The starting design is a helical minibinder of 63 residues, modelled against a DUF4468 domain-containing protein from Flavobacteriaceae. The sequence used may be just one domain of that protein.

Target: MKKAIIISTLLFFGLEPISAQSKETILEEIRSEYKTIRNNITSYVKKSPEIELNTTEGGLVTAYFDNKDLRLIEIIEFGETGKNITQYYFKSKKLFFAFDQQYRYNIPIYNEEFDANKTTIIEDRYYFQKEKLFLWLDTNKNKVDLTLKANKMIGKNIVDYIKKLKHELKKEQKH

Starting design: MNYTKEQIKEMYRKDLQAVKAKAEAEGRGYNVDDKFRITKLVISYNPYLTSEELTEVLEEVES

Backbone model:
């Protein structure tokens, strides 16, 4: 019965969740790469292309390059009731992390009762592996369920939008 | 807090209807920008509405 014991031992080691350890390793790599980008951001070349945003309030798109390598796209969208800052982080031409900050004003900005100190900040963090969303954290860093109907297309729609932005960036760079 | 849950649901519905109305006015289905806008709406209302409420209104507007 030594063969059966060995098989059971191998199956037990095979039951260790390789994907769970791989996920933590991927998260550590993402956090490390995020910090690298943030620590070096002042040395990157910035470009502010004229890209149409799907907003009525207008906004600013800034792309950050380490030499020719796109590392960050930042989108700032302005409005009467708030502003949004969205950051898309890249390594080796692939999106690996997105950070969204929604600033919601207590009342529309031109109202006399507007108070910047009462602004609510909502944060969302998106983690990608091979451009597939696998983790979404809300403001309180709680995991959002990606299997729910409202949520399951979010990763694909973000990646598709990023492909469009990258295409628009290349058109601007040809000139 | 200035808004009830029902008021927030109505705001969400109107925002979704605006995306649909723009696509219809342009004689087209949803493009990449429209799908992304809808995604941003789901994200922005997620703190206030349940996943069931988010889905219900989204399906209503698309019907």
């Amino acid at each position: 019965m030594k063969k059966a014991i060995i098989i059971s031992t191998l199956l037990f080691f095979g039951l260790e969740p390789i994907s769970a350890q791989s996920k933590e390793t991927i998260l550590e790599e993402i956090r490390s790469e995020y910090k690298t980008i943030r620590n070096n951001i002042t040395s990157y070349v910035k470009k502010s292309p004229e890209i149409e945003l799907n907003t009525t309030e207008g906004g600013l798109v800034t792309a950050y390059f380490d030499n020719k390598d796109l590392r960050l796209i930042e989108i700032i969208e302005f409005g009467e009731t708030g502003k949004n800052i969205t950051q898309y982080y890249f390594k080796s031409k692939k999106l690996f992390f997105a950070f969204d900050q929604q600033y919601r004003y207590n009342i529309p900005i031109y109202n006399e009762e507007f108070d910047a100190n009462k602004t609510t900040i909502i944060e969302d963090r998106y983690y990608f592996q091979k451009e597939k969303l696998f983790l979404w954290l809300d403001t309180n860093k709680n995991k959002v369920d990606l299997t729910l109907k409202a949520n399951k297309m979010i990763g694909k729609n973000i990646v598709d939008y990023i492909k469009k932005l990258k295409h628009e960036l290349k058109k601007e760079q040809k000139h | 807090m200035n808004y009830t849950k029902e008021q927030i649901k109505e705001m969400y519905r109107k925002d979704l209807q605006a995306v649909k109305a723009k696509a219809e006015a342009e004689g087209r289905g949803y493009n990449v920008d429209d799908k992304f806008r809808i995604t941003k709406l789901v994200i922005s209302y997620n703190p206030y509405l349940t996943s069931e409420e988010l889905t219900e209104v989204l399906e209503e507007v698309e019907s």

The binder lays its second helix across a target helix and the neighboring strands. Binder V32, D33, F36, T39 and V42 follow the target helix from K164 back to A150, while I43, S44 and N46 reach the strands. The loop that follows sits by target R104 and I122, and the third helix passes target L148, K149 and A150.

All structures and outcomes here are computed rather than measured, so real binding may differ. Each mutant is built on and compared with the incumbent, the best design up to that point.

## Mutant 1: R37M

What happens when R37M replaces a charged residue in the binder's second helix with a nonpolar one?

Result: The predicted binding is about the same. R37 has no lasting contact with the target, and methionine only grazes target N54. Elsewhere, binder K35, I38 and S51 gain contacts with target N157, M153 and N151, respectively, while binder F36 loses target I158 and binder E59 loses its salt bridge to target K149. These changes may cancel out, and the starting design remains the incumbent.

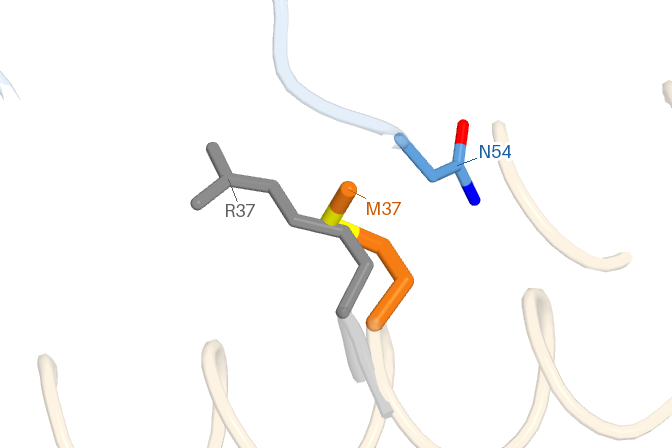
R37M is shown near target N54, with the old side chain gray, the new one orange and target residues blue. Each close-up shows one of several predicted models, with close polar atoms joined by dashes; only those that persist from model to model count as bonds in the text.

## Mutant 2: F36I

How does F36I, which trades an aromatic ring in the second helix for a branched aliphatic group, fare?

Result: The calculation has no real preference. Isoleucine lies against target I158 and Y161 just as phenylalanine does, and binder V32 moves its contact from target D160 to K164. This hydrophobic patch apparently does not require a ring. The substitution is not kept.

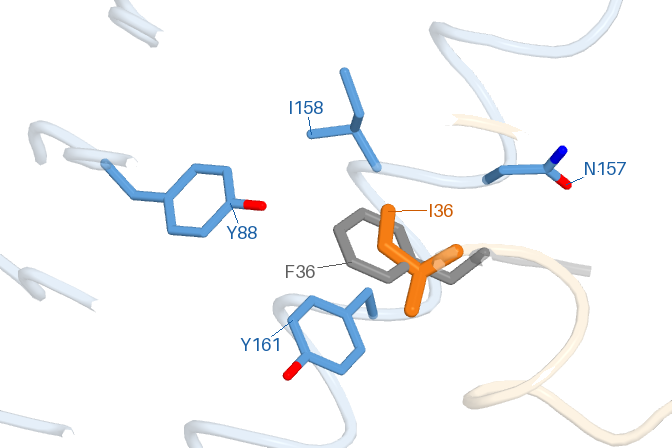
F36I is shown with target Y88, N157, I158 and Y161.

## Mutant 3: E59K

What does E59K, a charge reversal in the binder's third helix, do?

Result: The mutant is expected to be a weaker binder. E59 forms a salt bridge with target K149, and lysine would put like charges together there. The mutant cannot be placed reliably on the target, so that repulsion is an inference. E59 stays.

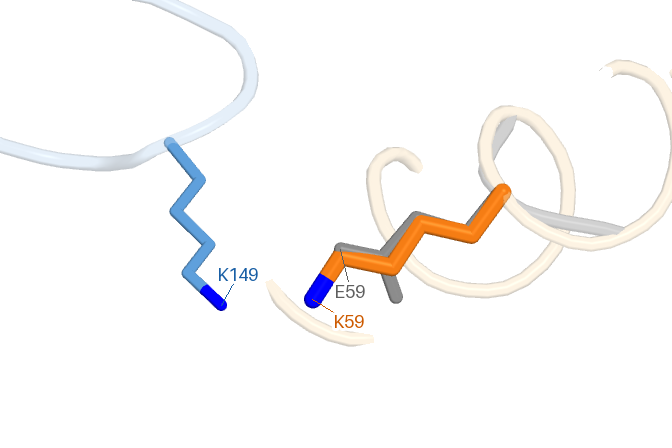
E59K is laid onto the earlier design's pose, beside target K149.

## Mutant 4: L54F

How does the complex respond to L54F, a larger hydrophobic residue in the third helix?

Result: The modelled interaction gets weaker. L54 only brushes target A150, and with phenylalanine the binder's position becomes uncertain. The ring might crowd the interface or disturb the binder's own packing, but the contacts do not settle this. Leucine is retained.

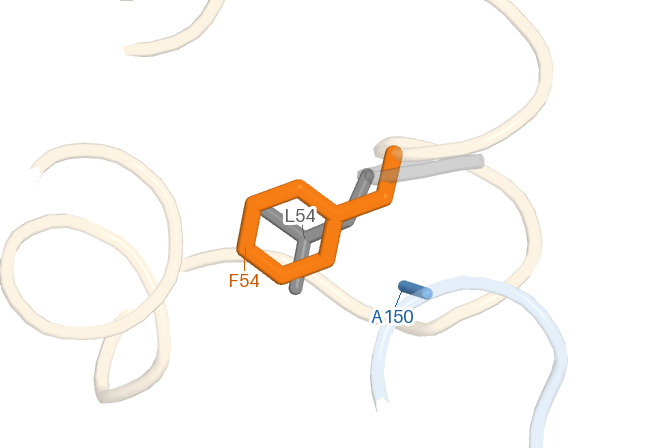
L54F is overlaid on the earlier design's pose, near target A150.

## Mutant 5: Y48R

What follows from Y48R, which puts a positive charge in the loop after the second helix?

Result: It is strongly disfavored by the calculation. Y48 hydrogen bonds to target R104 and rests against both R104 and I122. Arginine gives up the aromatic ring and hydroxyl that presumably suit this site, and no dependable binding mode emerges. The incumbent keeps Y48.

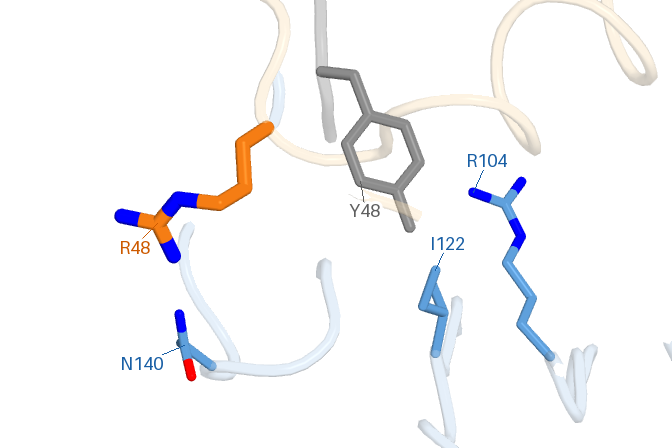
Y48R is placed on the earlier design's pose, with target R104, I122 and N140.

## Mutant 6: Y45E

What is the effect of Y45E, an acid in place of a tyrosine near the end of the second helix?

Result: The substitution is predicted to destabilize the complex greatly. Y45 has only marginal contact with target R104, and the mutant yields no trustworthy arrangement to inspect. The size of the loss is therefore unexplained, although the ring may support the binder's own fold. A nearby positive charge on the target does not guarantee that an acid will help, and Y45 stays.

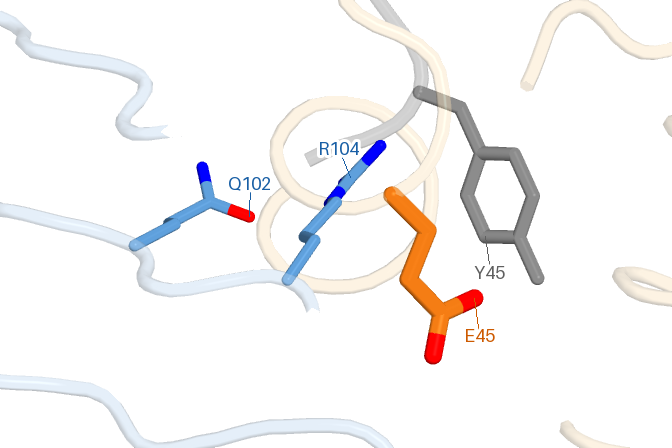
Y45E is superimposed on the earlier design's pose, near target Q102 and R104.

## Mutant 7: N46R

How does N46R, a long basic side chain at the end of the second helix, affect the design?

Result: The mutant is expected to be a much stronger binder. N46 touches only target W136. Arginine keeps that contact, extends to target V144 and forms salt bridges with target D124 and D138, while binder I43 loses touch with target Y126. The likely advantage is that arginine suits both parts of this site, with a long stem for the nonpolar surface and a charged tip for the acids. This mutant becomes the incumbent.

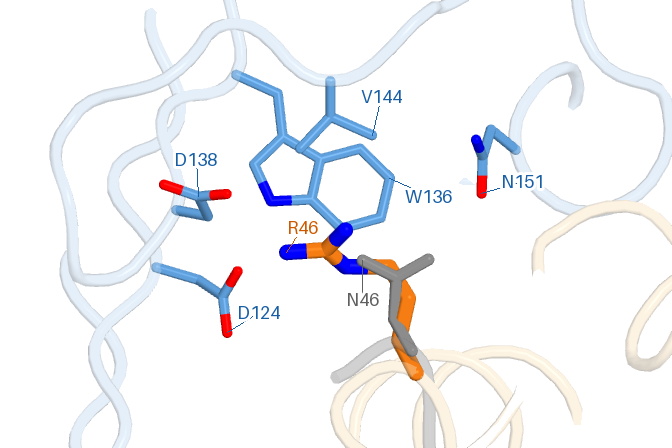
N46R is shown among target D124, W136, D138, V144 and N151.

## Mutant 8: K35A

What comes of K35A, which trims a second-helix lysine to a methyl group?

Result: The change is computed to be unfavorable. K35 only skims target N157, and A35 hydrogen bonds to that residue through its backbone, which needs no particular side chain. The contacts do not account for the loss, and the incumbent stands.

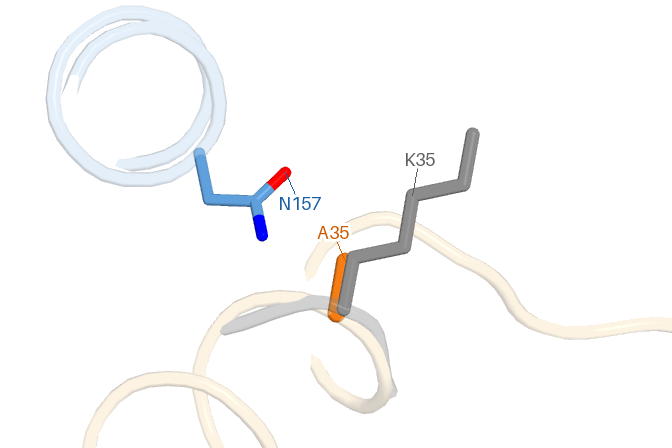
K35A is shown beside target N157.

## Mutant 9: F36W

What happens when F36W enlarges the aromatic ring in the second helix?

Result: The modelled interaction is essentially unchanged. Tryptophan covers target I158 and Y161 as phenylalanine does, while binder V32 slips away from target D160. The patch seems to have room for the larger ring without rewarding it, so F36 remains.

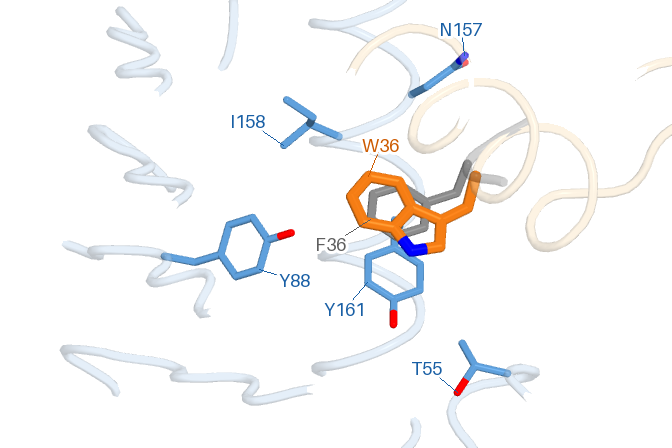
F36W is shown with the target's T55, Y88, N157, I158 and Y161.

## Mutant 10: F36E

How does the same position respond to a negative charge, F36E?

Result: The calculation heavily disfavors it. Glutamate still meets target Y161 but no longer reaches I158. Binder V32 and D33 also lose their packing against target D160 and K164, and a new hydrogen bond from binder K40 to target T86 does not appear to compensate. A carboxylate is probably a poor partner for this hydrophobic patch, where it would have to shed water. The mutant is set aside.

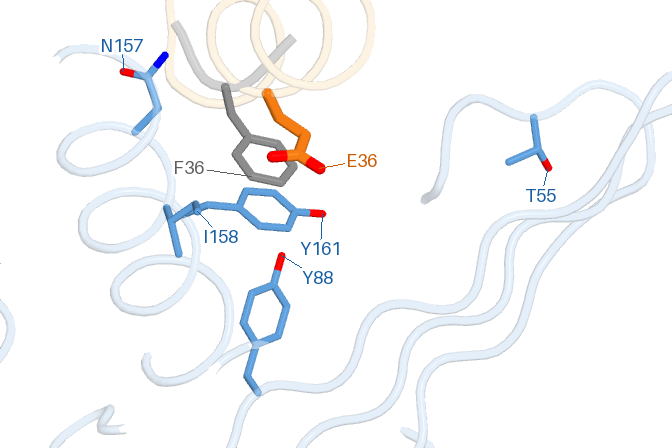
F36E is shown with the target's T55, Y88, N157, I158 and Y161.

## Mutant 11: E59K

What does E59K do in a binder that now carries N46R?

Result: The modelled interaction gets far weaker. E59 lies against target K149 and pairs with its charge, whereas K59 finds no stable partner. The binder also settles in a different position, with its Y48 gaining contact with target I122 but losing the hydrogen bond to target R104. Both tests of this substitution suggest that the opposite charges help hold the third helix in place. E59 is kept.

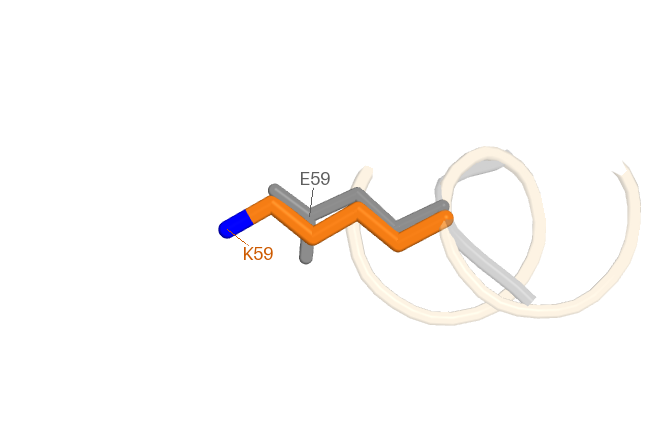
E59K is shown with the old binder laid onto the new pose, and no target residue is close enough to be drawn.

## Mutant 12: K35T

What is the effect of K35T, a short polar side chain in the second helix?

Result: This mutant is expected to bind more weakly. Threonine, like lysine, only just reaches target N157, so the contacts again offer no explanation. Since alanine also loses ground, lysine's length or charge may matter in a less direct way. It stays in the design.

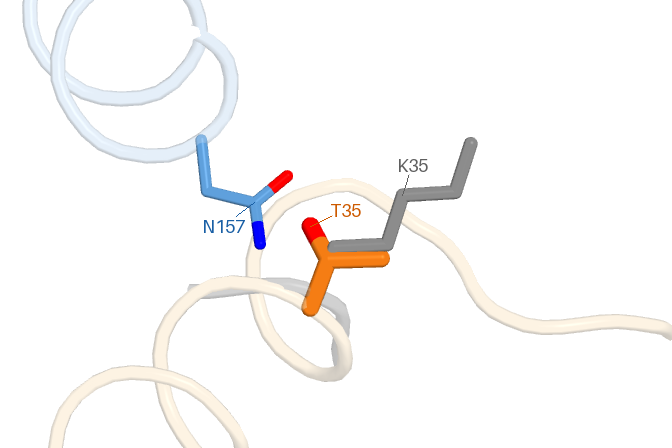
K35T is shown beside target N157.

## Mutant 13: T39S

What follows from T39S, which removes a methyl group in the middle of the second helix?

Result: The substitution is predicted to stabilize the complex. Serine keeps both the contact with target I154 and the hydrogen bond to target N157. With the partners unchanged, the reason is uncertain, though the smaller side chain may fit more easily against the target helix. The new incumbent carries T39S/N46R.

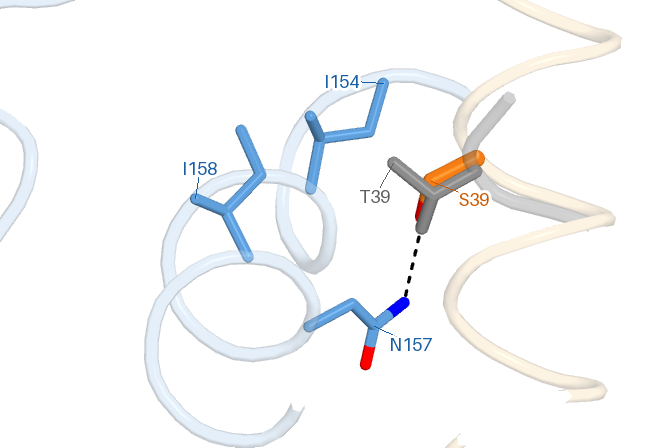
T39S is shown with target I154, N157 and I158.

## Mutant 14: Y48D

How does Y48D, a short acid in the binder's loop, fare?

Result: It is computed to be highly unfavorable. In the incumbent, Y48 lies along target R104 and hydrogen bonds to it. Aspartate could in principle pair with that arginine, yet the mutant has no reliable placement. Since both a positive and a negative replacement do badly, the tyrosine's shape and bonding probably matter more than charge. Y48 remains.

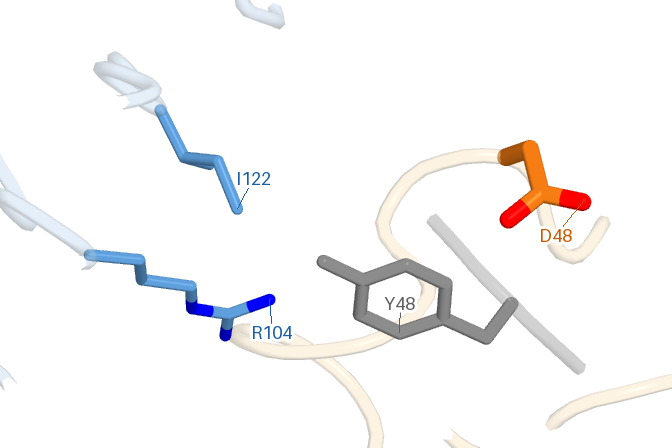
Y48D is laid onto the earlier design's pose, with target R104 and I122.

## Mutant 15: L58R

What does L58R, a charged residue in place of a third-helix leucine, do?

Result: The calculation rates it about level with the incumbent. L58 touches target A150, while arginine makes no persistent contact. Binder V42 loses target A150 and I154, and binder K35 loses its backbone hydrogen bond to target N157. In exchange, binder N2 meets target N106, including a hydrogen bond between their backbones, and binder R46 hydrogen bonds to target N151. The trade appears even and is not carried forward.

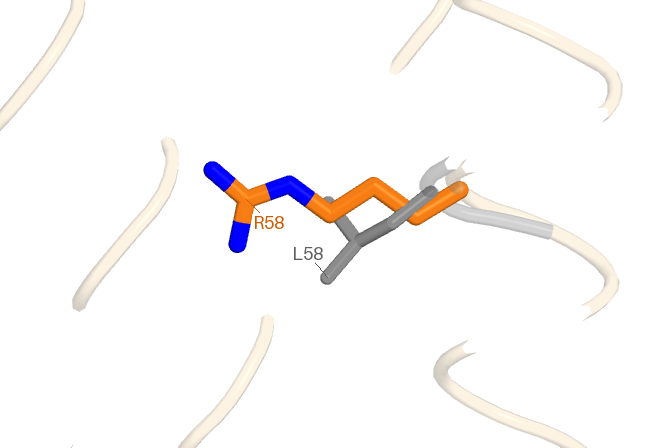
L58R is shown with the old binder laid onto the new pose, with no target residue near enough to draw.

## Mutant 16: F36L

What happens with F36L, an aliphatic replacement for the second helix's phenylalanine?

Result: The mutant is expected to be a far weaker binder. Leucine still touches target I158 and Y161, and the only contact lost is between binder V42 and target I154. That hardly explains so large a drop, especially as isoleucine is tolerated here. Exact shape may matter, or the context may, since isoleucine was tested in the starting design. F36 is retained.

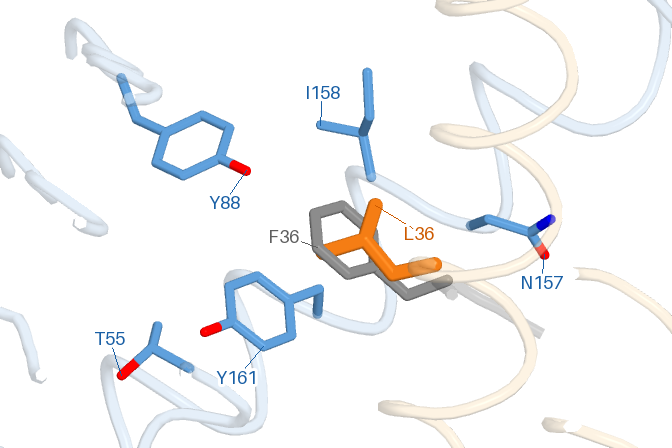
F36L is shown with the target's T55, Y88, N157, I158 and Y161.

## What the target wants

The best design overall is T39S/N46R. It is strongly favored over the starting design by the calculation, and its interface is predicted with confidence.

Final design: MNYTKEQIKEMYRKDLQAVKAKAEAEGRGYNVDDKFRISKLVISYRPYLTSEELTEVLEEVES

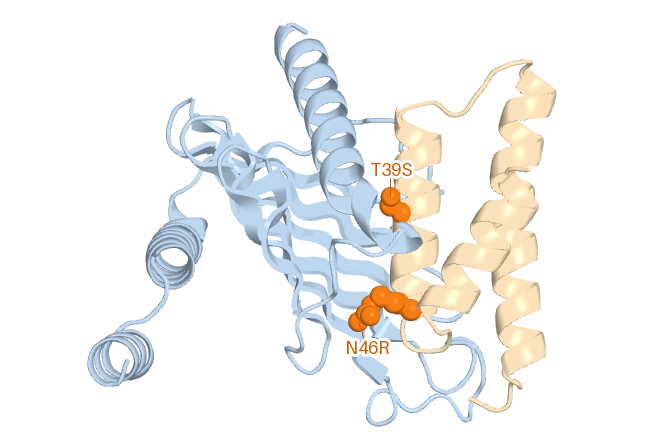
The whole final complex is shown with the target pale blue, the binder pale orange and the side chains changed by T39S/N46R as orange spheres.

The predictions favor a binder whose second helix carries most of the interface. The largest gain comes from arginine at binder position 46, which in the final model lies against target W136 and V144 and forms a salt bridge with D138. At position 39, serine is preferred to threonine as a small hydrogen-bonding partner for target N157. Position 36 calls for a suitably shaped hydrophobic group over target I158 and Y161: phenylalanine serves, and tryptophan and isoleucine match it where tested. Beyond that helix, the predictions favor tyrosine at position 48 against target R104 and glutamate at 59 opposite target K149.

Other contacts support the final model but are untested by substitution. Binder V32, V42 and I43 supply nonpolar packing, and binder D33 and K40 form salt bridges with target K164 and D100, respectively.

The predictions argue against glutamate or leucine at binder position 36, arginine or aspartate at 48, and lysine at 59. They also favor leaving binder K35, Y45 and L54 alone, since their tested replacements all weaken predicted binding even though these side chains have little contact with the target.